Designing a minibinder against a carboxypeptidase-like regulatory domain

The target is a carboxypeptidase-like regulatory domain-containing protein from Flavobacteriaceae, possibly just one domain of it.

Target sequence: MTTGILIGLISCSKKIYSCGLEPVLNIVSIDSEILNLKRIGIADTTLASISGKIYAKSINEKDTLTDNFAFTNIWVRDLKTDSLIGTTSDSKGEFQFTMPASEYDLQVQFIGFNNLKVKNVKVGTGEIISFSAILGQGDGTTEYKWNQVEFYNNTNK

Starting binder, 63 residues: QKEELPELTEEEKEFLRNIPRKELMKDFEEKYKEKLKKYGNPEKLLFTEDDKKEIVRKRFRKQ

Backbone model:
Amino acid sequence: MTTGILIGLISCSKKIYSCGLEPVLNIVSIDSEILNLKRIGIADTTLASISGKIYAKSINEKDTLTDNFAFTNIWVRDLKTDSLIGTTSDSKGEFQFTMPASEYDLQVQFIGFNNLKVKNVKVGTGEIISFSAILGQGDGTTEYKWNQVEFYNNTNK
Amino acid sequence: QKEELPELTEEEKEFLRNIPRKELMKDFEEKYKEKLKKYGNPEKLLFTEDDKKEIVRKRFRKQ
């Protein structure tokens, strides 16, 4: 009998106090990552836009970087107005939405994965922003600050 | 806003950690299609925390 079978029997989907001596995998949090977050242009428009793609890393799929991670929430909170603007990634893991120029906190969320936060994202009039990320399995938050991301992205492109 | 559904229990979190992601995506896809049919408006397509909790709890109770 393999350890996997025993662990499955002990995972206690129906037993609260007799769940095995330890969790199946000793839940390891996989940090969420920014693949890119950069300004790629400026349109002759008032609203800025953001688009890109979401991926995942799962503990149970350790050999697979990602699938196209559909149905994630991608949204920003305007730090001046407290308004929320965002969308859900589609079946290909892709998303797009527009927002006024302002300063935002950006988040990507899916239940069972670490929320990805990027604090203090400065968005100018008509800016076109590319954003792609990996969500890592966990139940916490992975946080970045915009000035660190902007420096990295400018150095690499 | 107002009162939100309670946080997931530890048992529900354990279930969520162990369910294959592909299976959970089927449940979210079903809800997405319902939202699209009902609203037709992309702005209403965000999954609220309550939507997410309901989906997980419904699946958890079925087993």

The site on the target spans strands and loops. The strands supply Phe71, Asn73, Trp75, Thr87, Thr88 and Gln109, among others, while the loops supply Phe69, Ala70, Phe110, Ile111, Gly112 and Asp139.

All structures and binding outcomes here are computed predictions, not measurements. Every swap is in the binder, and each variant is made from and compared with the reference, the best design so far.

Problem: Would Met25Gln be a gain or a loss for predicted binding?

Solution: A large gain. The starting binder has no reliable modelled position on the target. With Gln25 in helix 2 it finds one, and the glutamine rests against the target's Phe69 and Phe110 while hydrogen bonding to the backbone of Ala70. That bond may help settle the binder. This variant becomes the reference.

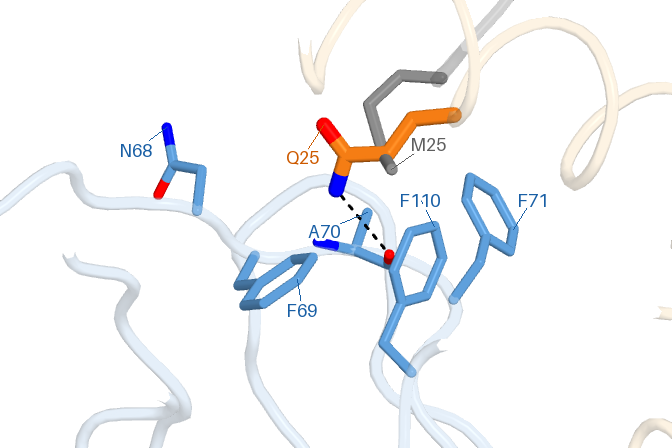
Met25Gln near the target's Phe69, Ala70 and Phe110, with the old side chain gray, the new one orange and target residues blue. The close-ups each come from a single predicted structure, whose polar contacts are dashed; the text counts only contacts that most of the models share.

Problem: Is Glu29Gln + Phe47Val expected to increase affinity?

Solution: No; a large decrease is expected. In the reference, Glu29 of helix 2 lies against the target's Phe71. Phe47, in a loop, contacts the target's Phe71, Asn73 and Thr88, and its backbone hydrogen bonds to Asn73. The variant cannot be placed with confidence, and either swap could be responsible.

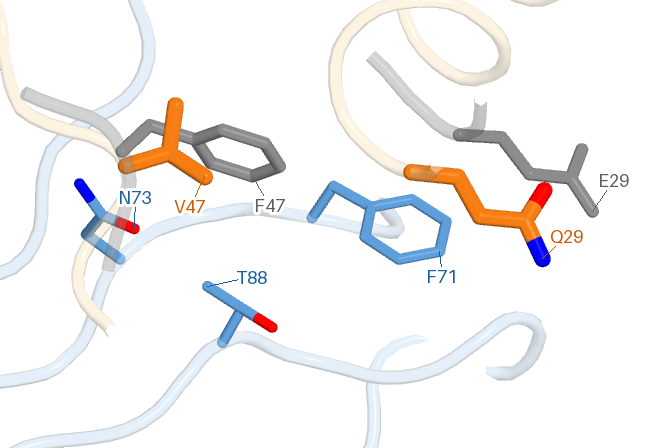
Glu29Gln + Phe47Val with the target's Phe71, Asn73 and Thr88.

Problem: Could you tell me whether Gln25Arg + Phe28Tyr improves modelled affinity?

Solution: No, it drops sharply, and the binder's placement becomes uncertain. Both swaps put more polar groups beside a hydrophobic patch: Gln25 meets the target's Phe69 and Phe110, and Phe28, also in helix 2, meets Phe110 and Ile111. This pair alone cannot show which matters.

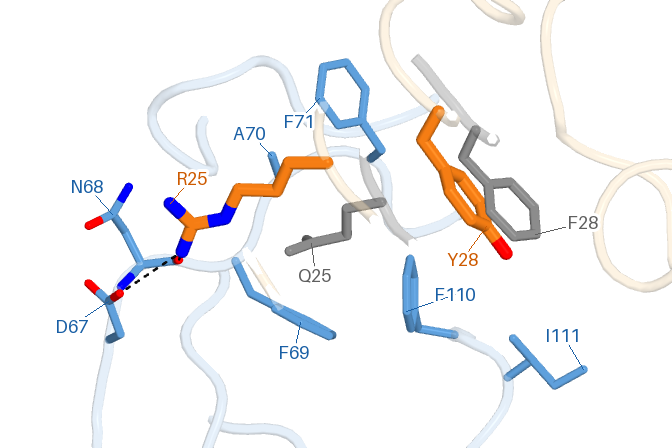
Gln25Arg + Phe28Tyr with the target's Phe69, Ala70, Phe110 and Ile111.

Problem: Would Leu16Met + Phe28Ser be a predicted gain or loss?

Solution: A loss. Met16 in helix 1 keeps leucine's contacts with the target's Ile111 and Gly112, but the small Ser28 retains Phe110 and gives up Ile111. The binder's Val56 also leaves Ile111, while its Ile55 reaches that residue and its Arg17 reaches the target's Ile27. Losing the ring is a plausible cause, though the swaps are not separated.

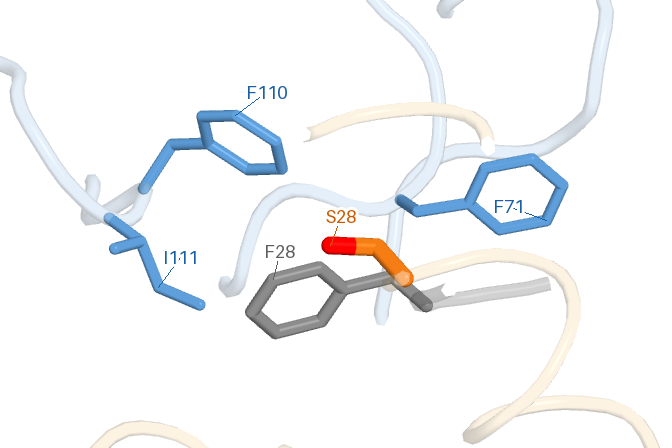
Phe28Ser with the target's Phe71, Phe110 and Ile111.

Problem: Is Lys53Glu expected to raise affinity?

Solution: No; a large decrease is expected. Lys53 in helix 3 only grazes the target's Ile111. Glutamate makes no lasting contact, and the binder shifts position. So faint a contact hardly explains the result; the charge reversal may matter.

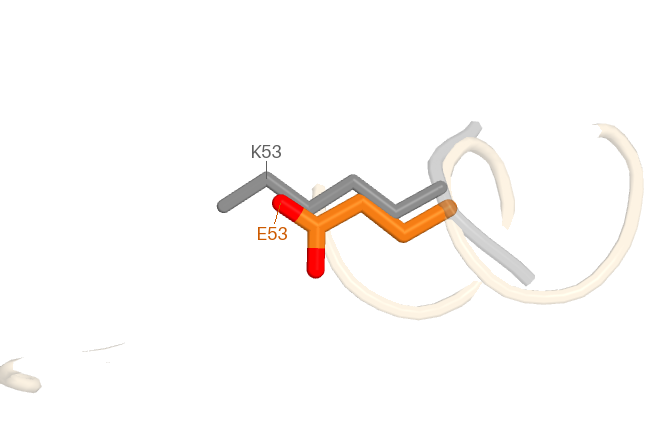
Lys53Glu, with the old binder laid onto the new pose and no target residue close enough to draw.

Problem: Please tell me, does Leu16Lys improve predicted affinity?

Solution: No, it drops. Lysine keeps the target's Ile111 and forms a salt bridge with Asp139, but loses Gly112. The binder's Arg17 also loses its backbone hydrogen bond to the target's Gln137, and Val56 loses Ile111. An exposed salt bridge apparently does not repay the disturbed packing.

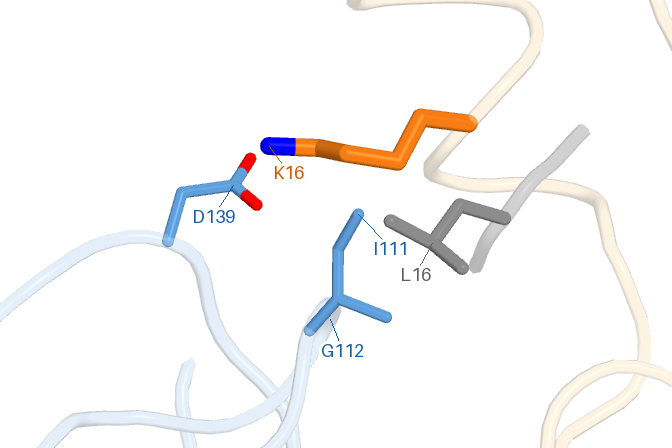
Leu16Lys with the target's Ile111, Gly112 and Asp139.

Problem: Would Gln25Arg alone be a gain or a loss for modelled binding?

Solution: A large loss. No dependable placement remains, so this swap suffices for the earlier collapse, and the effect of Phe28Tyr stays unknown. A long, charged arginine probably fits poorly where glutamine meets the target's Phe69, Phe110 and Ala70 backbone.

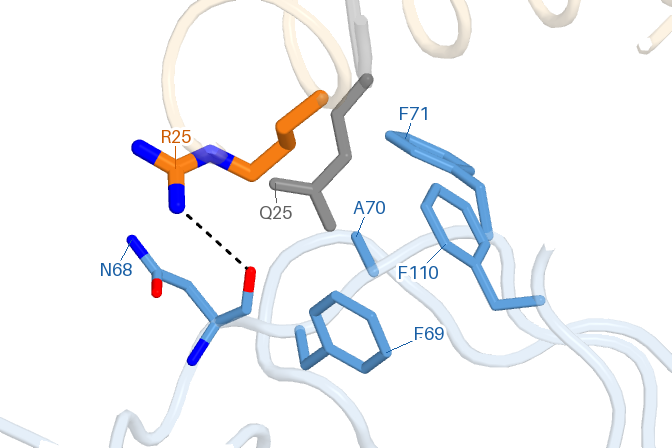
Gln25Arg with the target's Phe69, Ala70, Phe71 and Phe110.

Problem: Is Lys44Arg expected to increase affinity?

Solution: No; essentially no change is expected. Lys44, in the loop, just brushes the target's Gly86, and arginine finds no stable partner. The charge is preserved and there is little contact to lose. The reference keeps lysine.

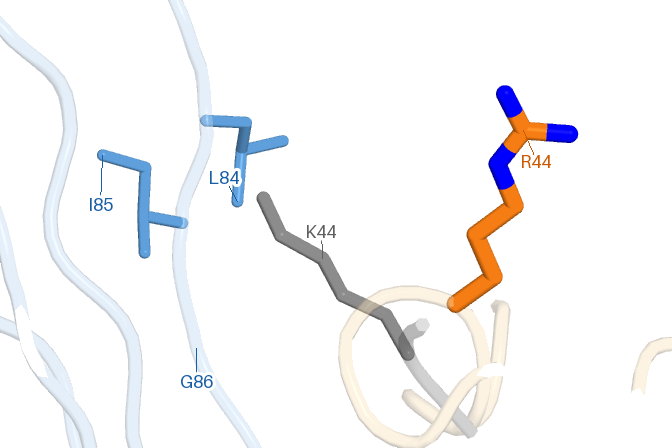
Lys44Arg with the target's Leu84, Ile85 and Gly86.

Problem: May I ask whether Leu45Val improves computed affinity?

Solution: No, it drops. Leu45 lightly touches the target's Thr88, and valine lightly touches Thr87 and Thr88, so the contacts offer little explanation. Branching close to the backbone may alter the loop's shape.

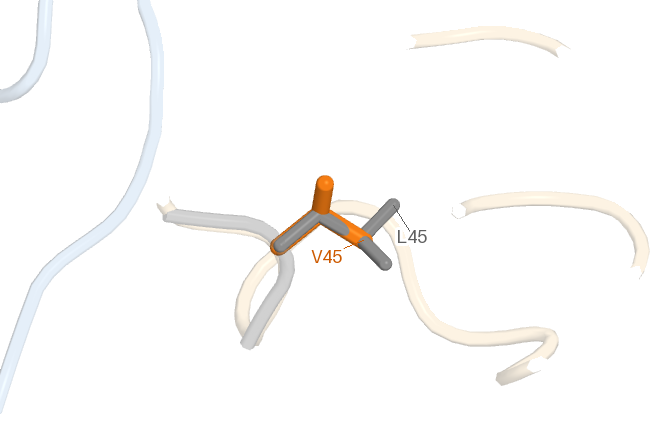
Leu45Val, with no target residue close enough to draw.

Problem: Would Val56Ile be a predicted gain or loss?

Solution: A loss. Both side chains sit in helix 3 against the target's Ile111. The unchanged contact gives no clear reason, though the extra carbon may crowd a snug fit.

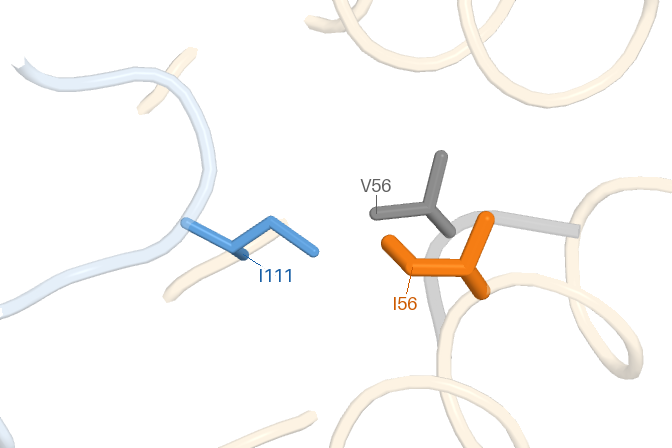
Val56Ile with the target's Ile111.

Problem: Is Phe47Ile + Lys52Gln expected to increase affinity?

Solution: Yes, an increase is expected. Ile47 gives up the ring's packing but keeps the backbone hydrogen bond to the target's Asn73. Gln52 in helix 3 preserves lysine's hydrogen bond to the target's Gln109 and its contact with Ile111, and also bonds to the Ile111 backbone. The binder's Lys13 and Glu49 gain the target's Asp139 and Gln109 respectively, while Arg21 leaves the target's Ala56. The added bond may help, but neither swap is tested alone. Both enter the reference.

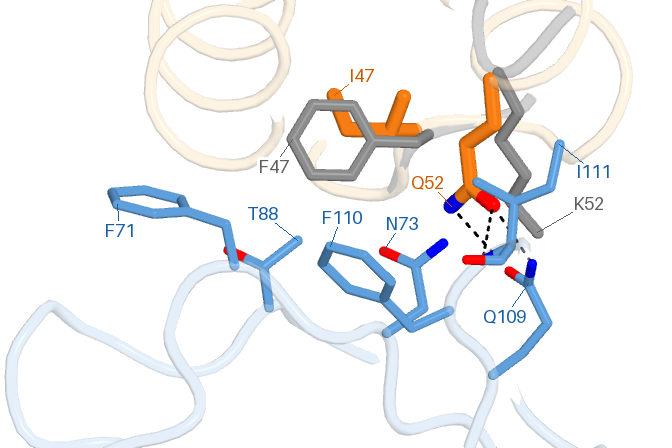
Phe47Ile + Lys52Gln with the target's Phe71, Asn73, Gln109 and Ile111.

Problem: Could you say whether Leu45Phe + Ile47Tyr + Val56Ala improves predicted affinity?

Solution: No, it drops steeply. Phe45 gains packing and a backbone hydrogen bond with the target's Thr88, and Tyr47 adds Phe71 and Thr88 while keeping its bond to Asn73. However, Ala56 scarcely reaches the target's Ile111, and the binder's Lys13, Gln25 and Glu49 lose Asp139, Phe110 and Gln109 respectively. Gains along the loop may come at the expense of the helices, though no single swap can be blamed.

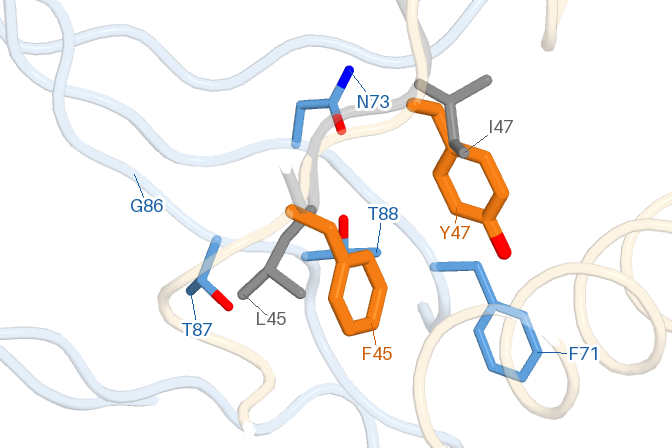
Leu45Phe + Ile47Tyr with the target's Phe71, Asn73, Thr87 and Thr88.

Problem: Would Leu46Ile be a gain or a loss for modelled binding?

Solution: Neither one. Leu46 in the loop lies against the target's Asn73, Trp75 and Thr87. Isoleucine keeps only Thr87, while the binder's Phe28 picks up the target's Phe71, perhaps compensating. Leucine stays.

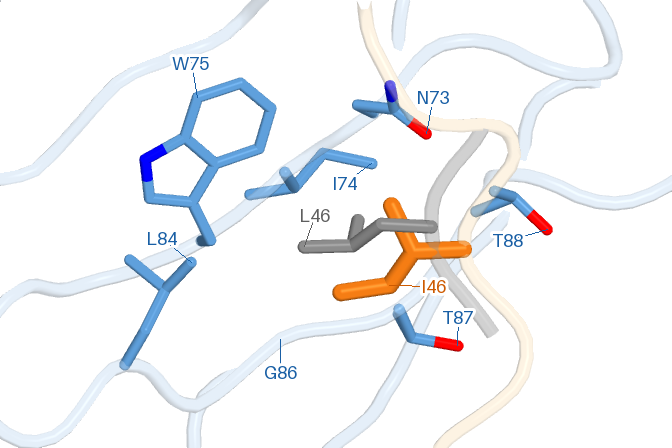
Leu46Ile with the target's Asn73, Trp75 and Thr87.

Problem: Is Leu8Trp + Leu46Ser + Glu49Thr expected to raise affinity?

Solution: No; a large decrease is expected. Trp8, in a loop, meets the target's Ile111 as leucine does. Ser46 only skims the target's Asn73 and Thr88, and Thr49 in helix 3 trades glutamate's packing on Gln109 for faint contact with it and Trp75. The binder's Phe28 gains Phe71 and its Lys13 loses Asp139. Thinner packing over the strands is a likely cause, but the bulky tryptophan may contribute.

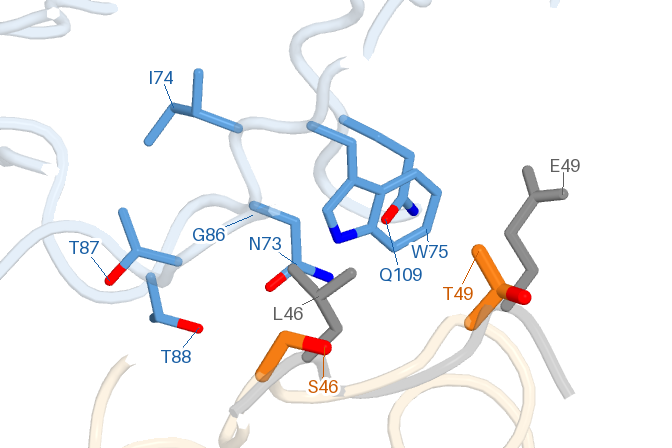
Leu46Ser + Glu49Thr with the target's Asn73, Trp75, Thr88 and Gln109.

Problem: I'd be obliged to know whether Glu49Asn improves predicted affinity.

Solution: No, it is steady. Asparagine exchanges packing on the target's Gln109 for a hydrogen bond to Asn73, and the binder's Leu24 loses the target's Phe110. The trade appears even, and glutamate stays.

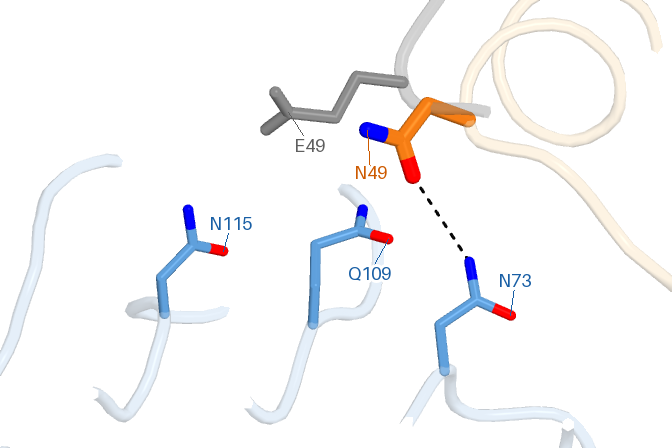
Glu49Asn with the target's Asn73 and Gln109.

Problem: Would Ile47His be a predicted gain or loss?

Solution: A loss. Histidine keeps the backbone bond to the target's Asn73 and adds a hydrogen bond to the Phe71 backbone, but the binder's Lys13 and Glu49 lose Asp139 and Gln109. Burying a polar ring may cost more than the bond returns.

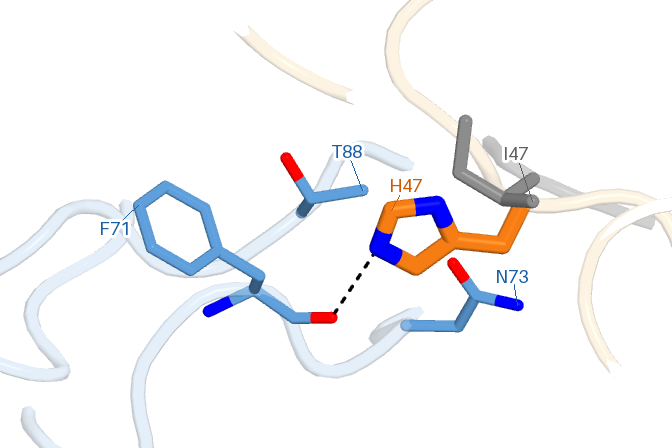
Ile47His with the target's Phe71, Asn73 and Thr88.

Problem: Is Gln25Met expected to increase affinity?

Solution: Yes, an increase is expected. Methionine gives up the bond to the target's Ala70 but nestles among Phe69, Phe71 and Phe110, a natural setting for a flexible, nonpolar chain. The binder's Phe28 moves from Ile111 to Phe71, and its Pro42 backbone bonds to Thr87, while its Lys13 and Leu24 lose Asp139 and Phe110. This restores the starting residue, so its value evidently depends on the swaps since made at 47 and 52. The variant becomes the reference.

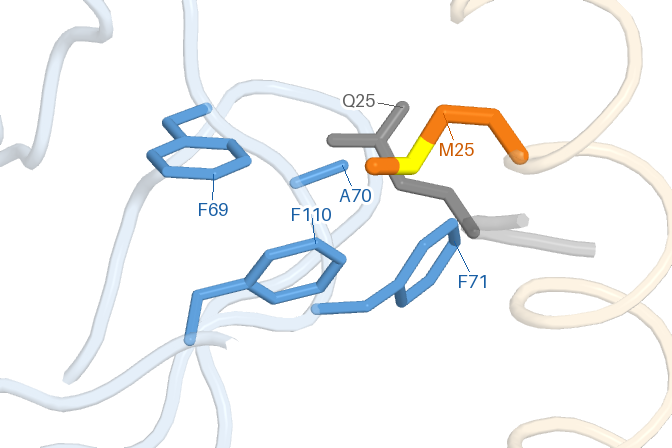
Gln25Met with the target's Phe69, Ala70, Phe71 and Phe110.

Problem: Could you tell me whether Lys38Glu + Tyr39Glu + Asp51Glu improves modelled affinity?

Solution: Yes, it improves. Positions 38 and 39 in helix 2 and 51 in helix 3 make no persistent target contact before or after, although the binder's Gln52 gains the target's Phe110. The effect is probably indirect, perhaps through charge or helix stability, and cannot be assigned to one swap. All three are kept.

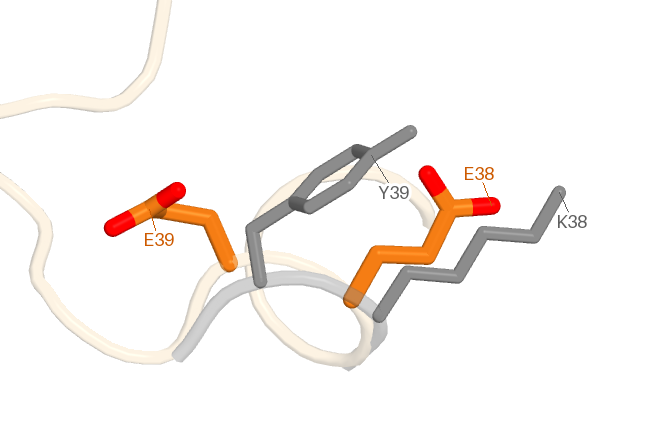
Lys38Glu + Tyr39Glu, with no target residue close enough to draw.

That variant is the best overall, with a confidently modelled interface and far better predicted binding than the start. Its net changes are Lys38Glu + Tyr39Glu + Phe47Ile + Asp51Glu + Lys52Gln.

Final binder: QKEELPELTEEEKEFLRNIPRKELMKDFEEKYKEKLKEEGNPEKLLITEDEQKEIVRKRFRKQ

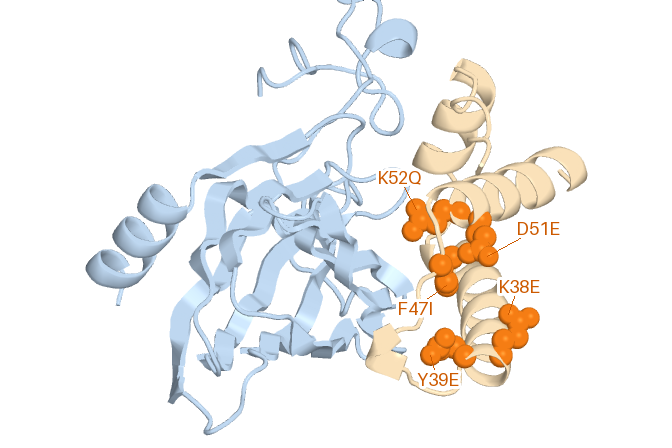
The final complex, with the target pale blue, the binder pale orange and side chains that differ from the start as orange spheres.

The predictions favor a binder that covers the target's exposed hydrophobic residues. Its Met25 and Phe28 lie on the target's Phe71 and Phe110, with Glu29 and Tyr32 also against Phe71. Its Leu8, Leu16, Lys53 and Val56 gather around the target's Ile111, where Gln52 supplies an amide that bonds to the backbone and to Gln109. The binder's loop uses the backbone of residues 42, 43, 45 and 47 to hydrogen bond with the target's Thr87, Thr88 and Asn73, and suits leucine at 45, leucine or isoleucine at 46, and isoleucine at 47. In the final model, the binder's Arg17 and Arg21 add salt bridges to the target's Asp139 and Asp67.

Binder positions 44 and 49 tolerate similar polar residues, and glutamates at 38, 39 and 51 are favored as a set. The predictions argue against lysine at 16, arginine at 25, valine at 45, histidine at 47, glutamate at 53 and isoleucine at 56, and less directly against serine at 28 or 46. They favor preserving the overall fit over adding an isolated polar bond.